A phenylalanine sits on a helix with an arginine right beside it, presenting an aromatic ring and a positive charge together. This pair marks the site on the target, a TPR_REGION domain-containing protein from Spiruromorpha, and the binder is a nanobody. All structures here are modelled, and every effect on binding is a prediction drawn from them rather than a measurement.

The target, possibly one domain of the full protein: NVRIIEMAKIESTATTAEAERYRFEGNEHFRSFRYHNAIKSYTRSLECHETSPVLANRAQAYLNIKQYVLYFDLFKLK

The starting nanobody: EVQLVESGGGLVQPGGSLRLSCTASGMIFRILGMGWYRQAPGNQRELAATIRSDGIINYADSVKGRFTISRDKNTVYLQMNSLKPEDTAVYYCHLFYETPDDTFASYWGQGTQVTVSS

Computed backbone of the complex, before any changes:
Amino acid sequence: NVRIIEMAKIESTATTAEAERYRFEGNEHFRSFRYHNAIKSYTRSLECHETSPVLANRAQAYLNIKQYVLYFDLFKLK
Amino acid sequence: EVQLVESGGGLVQPGGSLRLSCTASGMIFRILGMGWYRQAPGNQRELAATIRSDGIINYADSVKGRFTISRDKNTVYLQMNSLKPEDTAVYYCHLFYETPDDTFASYWGQGTQVTVSS
Repeated sequence: NVRIIEMAKIESTATTAEAERYRFEGNEHFRSFRYHNAIKSYTRSLECHETSPVLANRAQAYLNIKQYVLYFDLFKLK
Repeated sequence: EVQLVESGGGLVQPGGSLRLSCTASGMIFRILGMGWYRQAPGNQRELAATIRSDGIINYADSVKGRFTISRDKNTVYLQMNSLKPEDTAVYYCHLFYETPDDTFASYWGQGTQVTVSS
């Protein structure tokens, strides 16, 4: 079972690293006020590995695109 | 931890002027935007004026030509001229910022009352 645990750890580390790359890409879009692109990058990040900071950042990007539209991602955080 | 200190509200006659200010402090890595939203009794909070870190300014149609927003570092100002009774509302400073932990968040001031009445 050590071999299986090591393989699972390697896969989790790679998935987490890829999620982090998409998070950084999303943050760069966000800082440049490119909210649609930020949402796309954050969504890809979440598909790799779901984290609360990325959910929150995507929700904030939806709010910034906004107007009067309901933002269902905000309800997930609660 | 973030704080917003608002000032400048009050009671004024129609046609008068007020200047609101709001200073942000605390754990702020980067300010992305600041501005003012307002809420009259029984109404939803609505945008009055915002200014982005890249200089882009947005005004509600109802205040264009009468209100001027400006920013100096962590302080945002709203010059309100030719005030009308319909401008009566609580004005909330809004901060949009990046934390040192690379998250993006907003923060609201406590609000300052502006009353325009004869």

Numbering is sequential along each chain, with no antibody scheme. The ring is the target's F30 and the charge its R31. At the start, the binder's L32 in CDR1 and its F96 and F104 in CDR3 gather around that ring, while its E98 and D102 form salt bridges with the arginine. In CDR2, R52 and D54 lie against the target's loop residue F33.

Trial 1 makes two CDR3 replacements, D to G at position 102 and A to G at position 105, and predicted affinity rises. The aspartate pairs with the target's R31 and makes a backbone hydrogen bond to its N57. Glycine gives up the salt bridge, keeps that bond and adds another from the backbone to the target's N27, perhaps because the loop can bend more freely. Position 105 only grazes the target's Q60 either way. This trial cannot divide the credit, and both glycines carry forward.

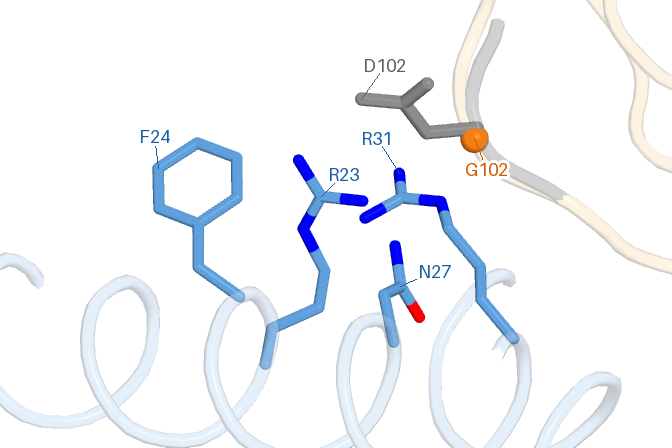
D to G at position 102, with the old side chain in gray, the new residue in orange and the target's R23, F24, N27 and R31 in blue. Each close-up shows one of several predicted models, with close polar atoms joined by dashes; a bond that most other predictions lack is treated as absent in the text.

Trial 2 combines N to H at position 58 in CDR2 with F to L at position 96, and the design is predicted to bind better. Neither residue at 58 has a lasting contact with the target. Leucine at 96 meets the same target residues as the phenylalanine, F30, Q60 and N64. A smaller hydrophobic side chain may fit there more comfortably, though the two changes are not separated. Both join the best design so far.

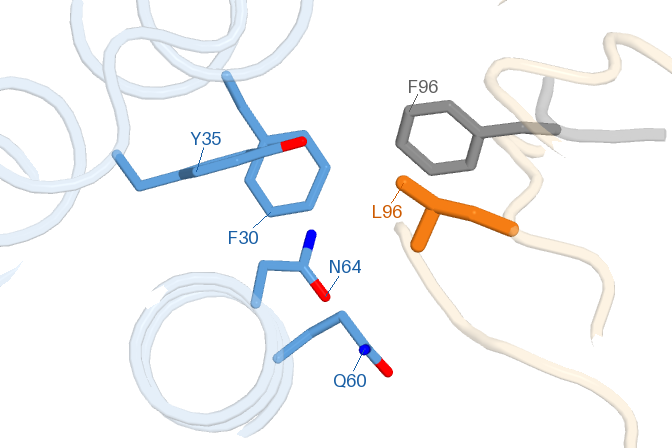
F to L at position 96, beside the target's F30, Y35, Q60 and N64.

In trial 3, T to V at position 103 in CDR3 gives a poorer predicted binder. Threonine brushes the target's N57, and valine, similar in shape but lacking the hydroxyl, brushes A56 as well. The bigger change is that the nanobody sits differently. Its L32 leaves the target's F30, its L96 leaves Q60, and its R52 moves from F33 to E28 and R31, while its T50 takes up F33. That rearrangement may be the cost, and threonine stays.

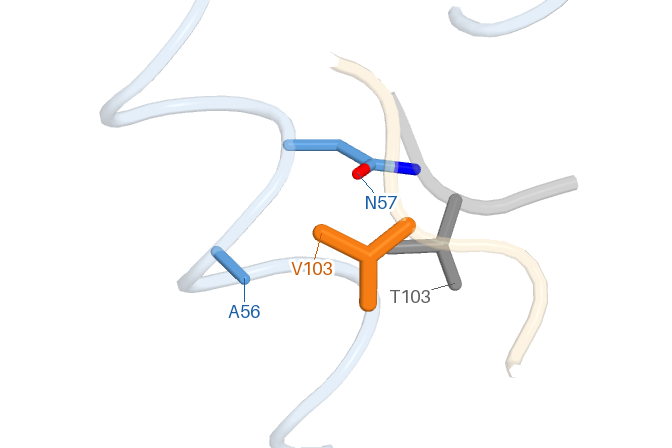
T to V at position 103, near the target's A56 and N57.

Trial 4 takes E to D at position 98 along with G to A at position 105, and computed binding goes down. Glutamate both lies along the target's R31 and pairs with its charge. Aspartate, one methylene shorter, keeps the salt bridge but loses the close packing, a plausible source of the drop. Alanine at 105 touches the target's Q60 as lightly as glycine does. Neither replacement is kept.

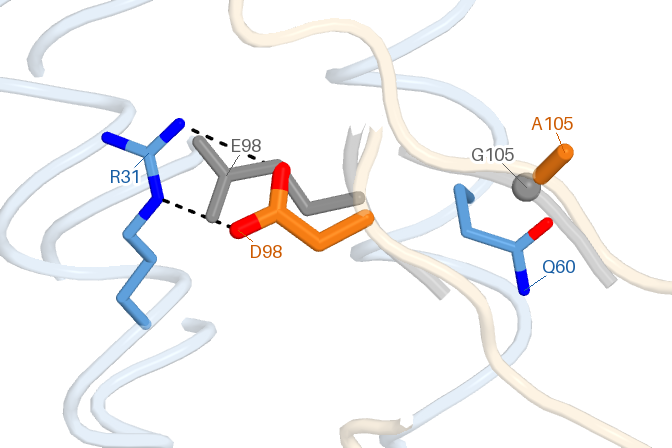
E to D at position 98 and G to A at position 105, with the target's R31 and Q60.

With P to S at position 100 in trial 5, the design is a better predicted binder. Neither residue holds a contact with the target, so any effect is presumably indirect, perhaps from freeing the CDR3 backbone of the proline ring. The nanobody settles into a new position, where its framework residues Y37 and R45 rest against the target's Y71. The serine becomes part of the best design so far.

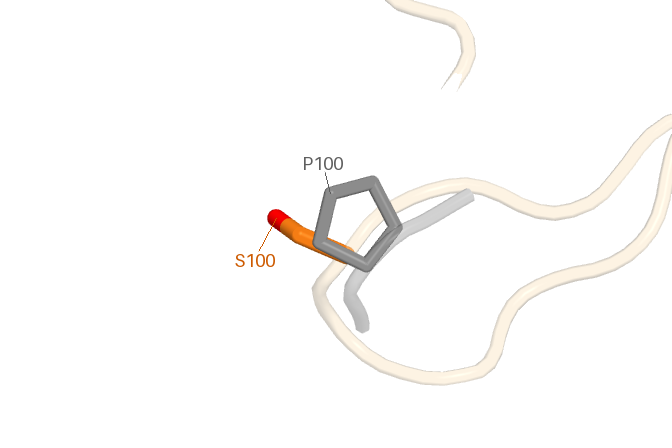
P to S at position 100, with no target residue near enough to draw.

Trial 6 pairs R to I at position 52 with Y to M at position 59, both in CDR2, and predicted affinity is about the same. Isoleucine keeps the arginine's contact with the target's F33 and also reaches L70, while position 59 stays out of contact. As the binder moves, its Y37 and T50 engage the target's L70 and its L32 meets R31, but it lets go of Y71, and its L96 loses Q60. The gains and losses may simply cancel, and the pair is not adopted.

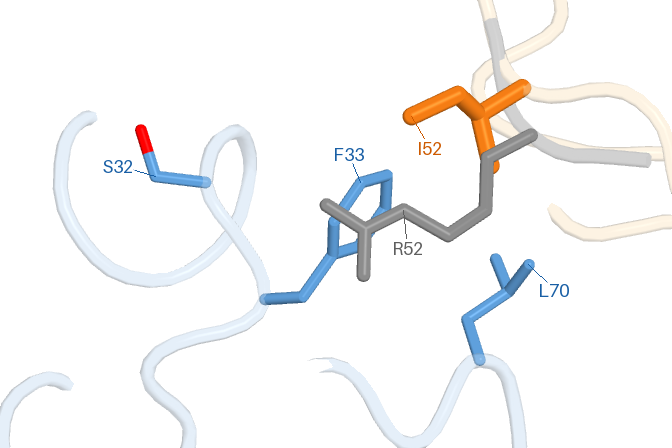
R to I at position 52, with the target's S32, F33 and L70.

Trial 7 reverses earlier changes with H to N at position 58 and L to F at position 96, and the design is predicted to bind far worse. Position 58 again holds no contact. The ring at 96 still meets the target's F30, but trades Q60 for Y35 and N64. The binder is displaced, so that its L32 comes off the target's F30, its Y37 comes off Y71, and its S106 loses a backbone hydrogen bond to Q60. Crowding at 96 is the natural inference, although both positions change together. Histidine and leucine remain.

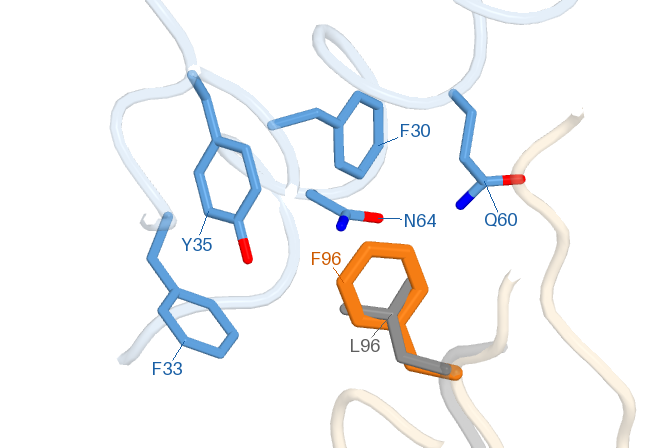
L to F at position 96, among the target's F30, F33, Y35, Q60 and N64.

In trial 8, the replacements are R to K at position 52 and F to N at position 104, and predicted affinity falls steeply. Beforehand, the binder's R52 leans on the target's F33, while its F104 nestles among N27, F30, R31 and N57 and hydrogen bonds to N57 through its backbone. Afterwards the nanobody cannot be placed reliably, so there are no new contacts to read. Exchanging so central a ring for a small polar amide seems the likelier cause, but the lysine is not tested alone. Both are dropped.

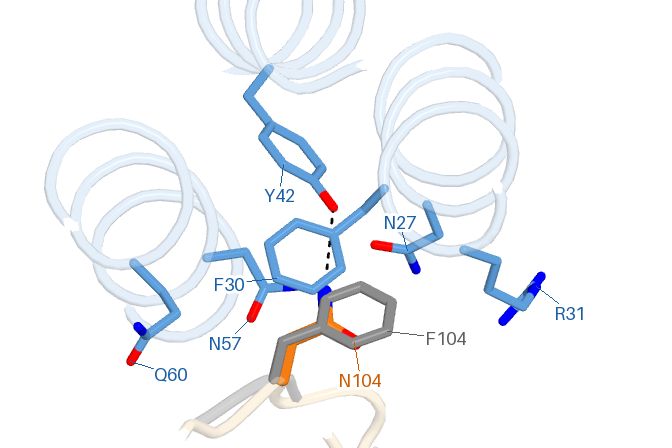
F to N at position 104, with the target's N27, F30, R31, Y42, N57 and Q60.

Trial 9 returns to T to V at position 103, now with serine at 100, and computed binding is essentially unchanged. Both side chains skim the target's P53 and N57, and the binder moves enough to release Y71. The earlier penalty therefore seems to depend on the surrounding loop more than on the hydroxyl itself. Threonine is retained.

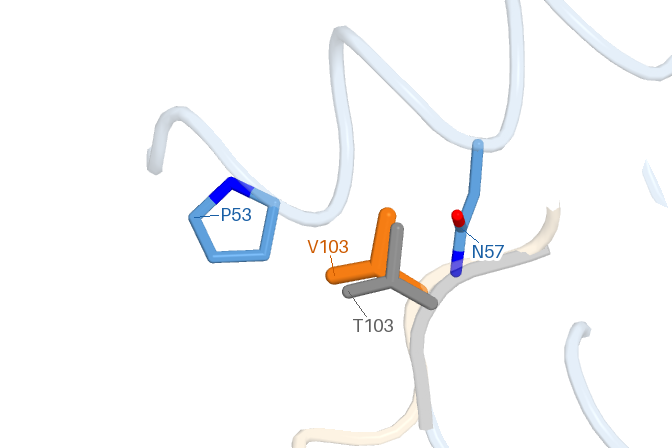
T to V at position 103, near the target's P53 and N57.

Trial 10, I to T at position 57 in CDR2, leaves predicted affinity level. Neither side chain settles against the target. Elsewhere the binder's L96 picks up the target's N64 and the framework loses Y71, a contact that appears to matter little. The isoleucine stays.

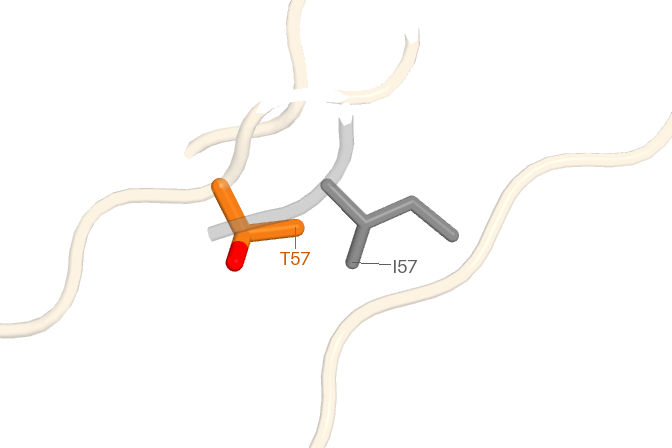
I to T at position 57, with no target residue within drawing range.

Trial 11 puts S to P at position 53 in CDR2, and the design is predicted to bind worse. Either residue makes only glancing contact with the target's F33. The Y71 contacts disappear, but that also happens without a penalty, so the contacts do not explain the result. Proline may constrain this turn awkwardly, and serine is kept.

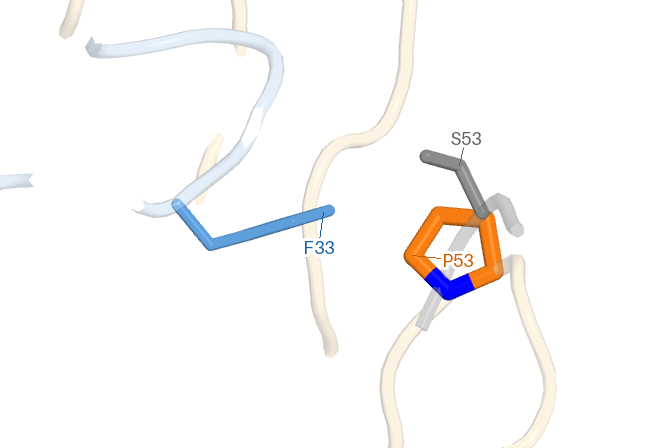
S to P at position 53, next to the target's F33.

In trial 12, D to R at position 101 in CDR3 makes no real difference to computed binding. Both residues only just reach the target's R23, and the framework again slips off Y71. Indifference to a charge reversal suggests that this side chain faces mostly solvent. The aspartate remains.

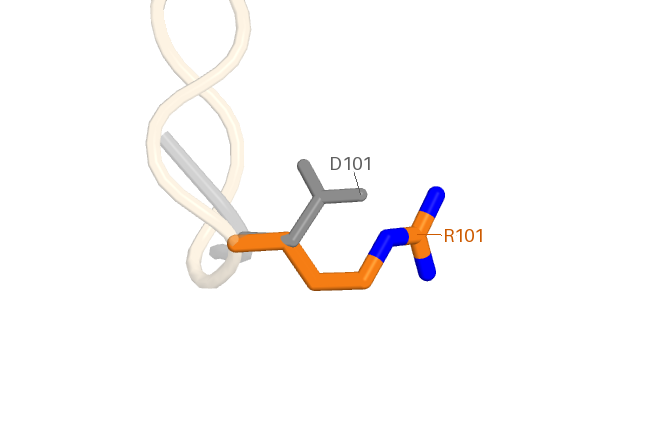
D to R at position 101, with no target residue close enough to show.

Trial 13 combines L to W at position 96 with G to D at position 102, and predicted affinity falls. Tryptophan abandons the target's F30 and Q60, instead hydrogen bonding to Y35 and lying against Y68. Aspartate regains the salt bridge with the target's R31 but forfeits the backbone bond to N27, and the Y71 contacts go too. Either replacement could be responsible, and neither carries forward.

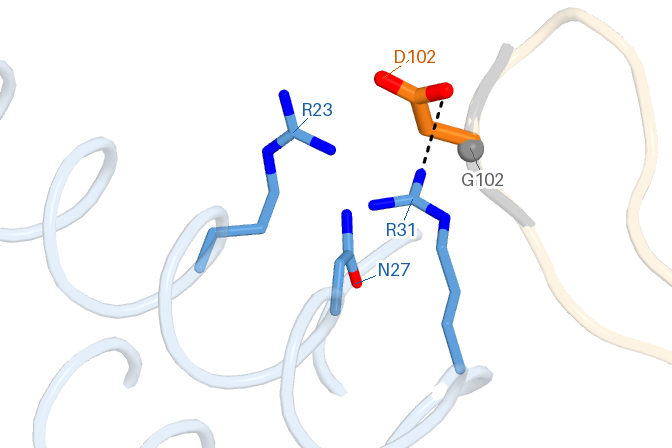
G to D at position 102, with the target's R23, N27 and R31.

Trial 14 tests G to A at position 105 alone, and the design is predicted to bind about as well. The faint contact with the target's Q60 is unaltered, and glycine stays. Although the loop now has serine at 100, this suggests that position 102 drives the gain in trial 1 and position 98 the loss in trial 4.

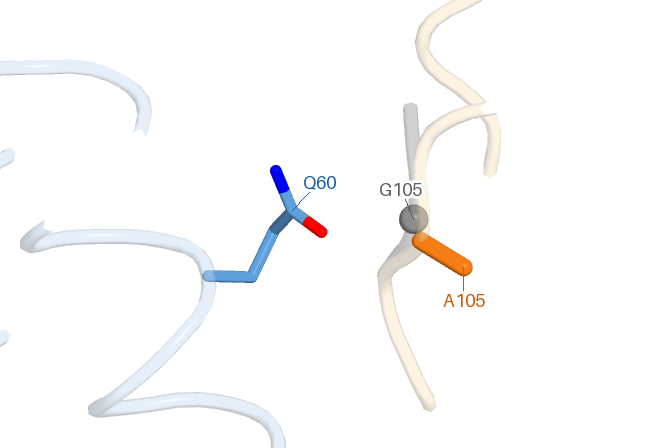
G to A at position 105, beside the target's Q60.

In trial 15, L to E at position 32 yields a poorer predicted binder. Leucine lies against the target's F30 and F33, whereas glutamate leaves both rings for a salt bridge with R31. The nanobody resettles, its T50 taking up the target's F33, its R52 turning to E28 and R31, and its framework leaving Y71. Its R30 also moves clear of the like-charged R31. Better charge pairing apparently cannot repay the lost hydrophobic contact, so leucine is kept.

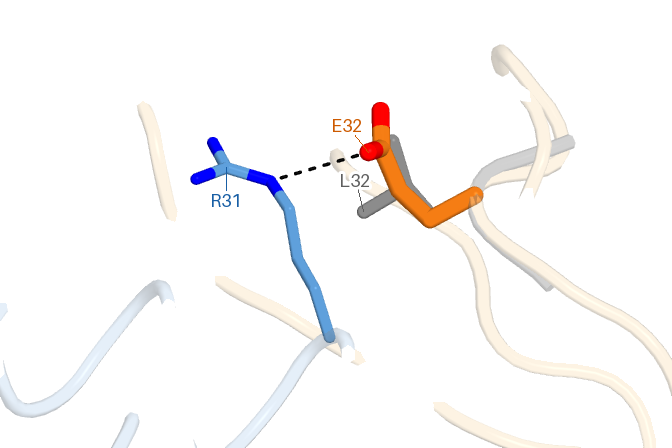
L to E at position 32 with the target's R31, the old binder overlaid on the new pose.

Trial 16 makes H to K at position 58, and computed binding holds steady. Neither residue engages the target consistently, and the Y71 contacts lapse once more. Histidine stays, and the tolerance here points toward position 96 as the main influence in trials 2 and 7, without proving it.

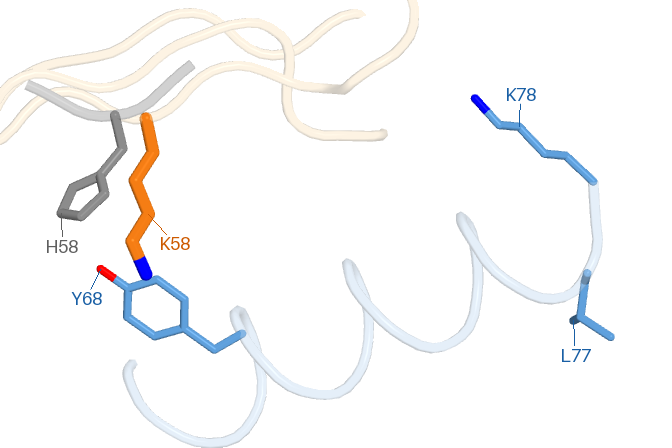
H to K at position 58, with the target's Y68, L77 and K78.

The best design overall comes from trial 5, carrying H58, L96, S100, G102 and G105. It is predicted to bind far better than the starting nanobody, and its interface is modelled with confidence.

Its sequence: EVQLVESGGGLVQPGGSLRLSCTASGMIFRILGMGWYRQAPGNQRELAATIRSDGIIHYADSVKGRFTISRDKNTVYLQMNSLKPEDTAVYYCHLLYETSDGTFGSYWGQGTQVTVSS

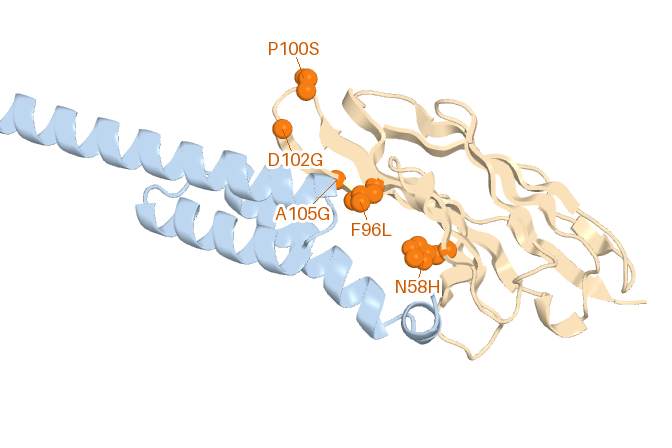
The final complex, with the target in pale blue, the binder in pale orange and side chains that differ from the start as orange spheres.

For this target, the predictions favor hydrophobic cover around F30 and F33, supplied by leucines at binder positions 32 and 96 and a phenylalanine at 104. They favor glutamate at 98, long enough both to lie along the target's R31 and to pair with it. They also favor a pliable CDR3, with serine at 100 and glycine at 102, whose backbone hydrogen bonds to the target's N27, N57 and Q60. Binder positions 57, 58, 101 and 105 tolerate the replacements tried, and framework contact with the target's Y71 looks dispensable. Best avoided are a negative charge at 32, proline at 53 and, judging from paired replacements, an aromatic ring at 96, a shorter acid at 98 or a small polar residue at 104. Extra salt bridges to the target's R31 are not favored when they cost packing or a backbone hydrogen bond.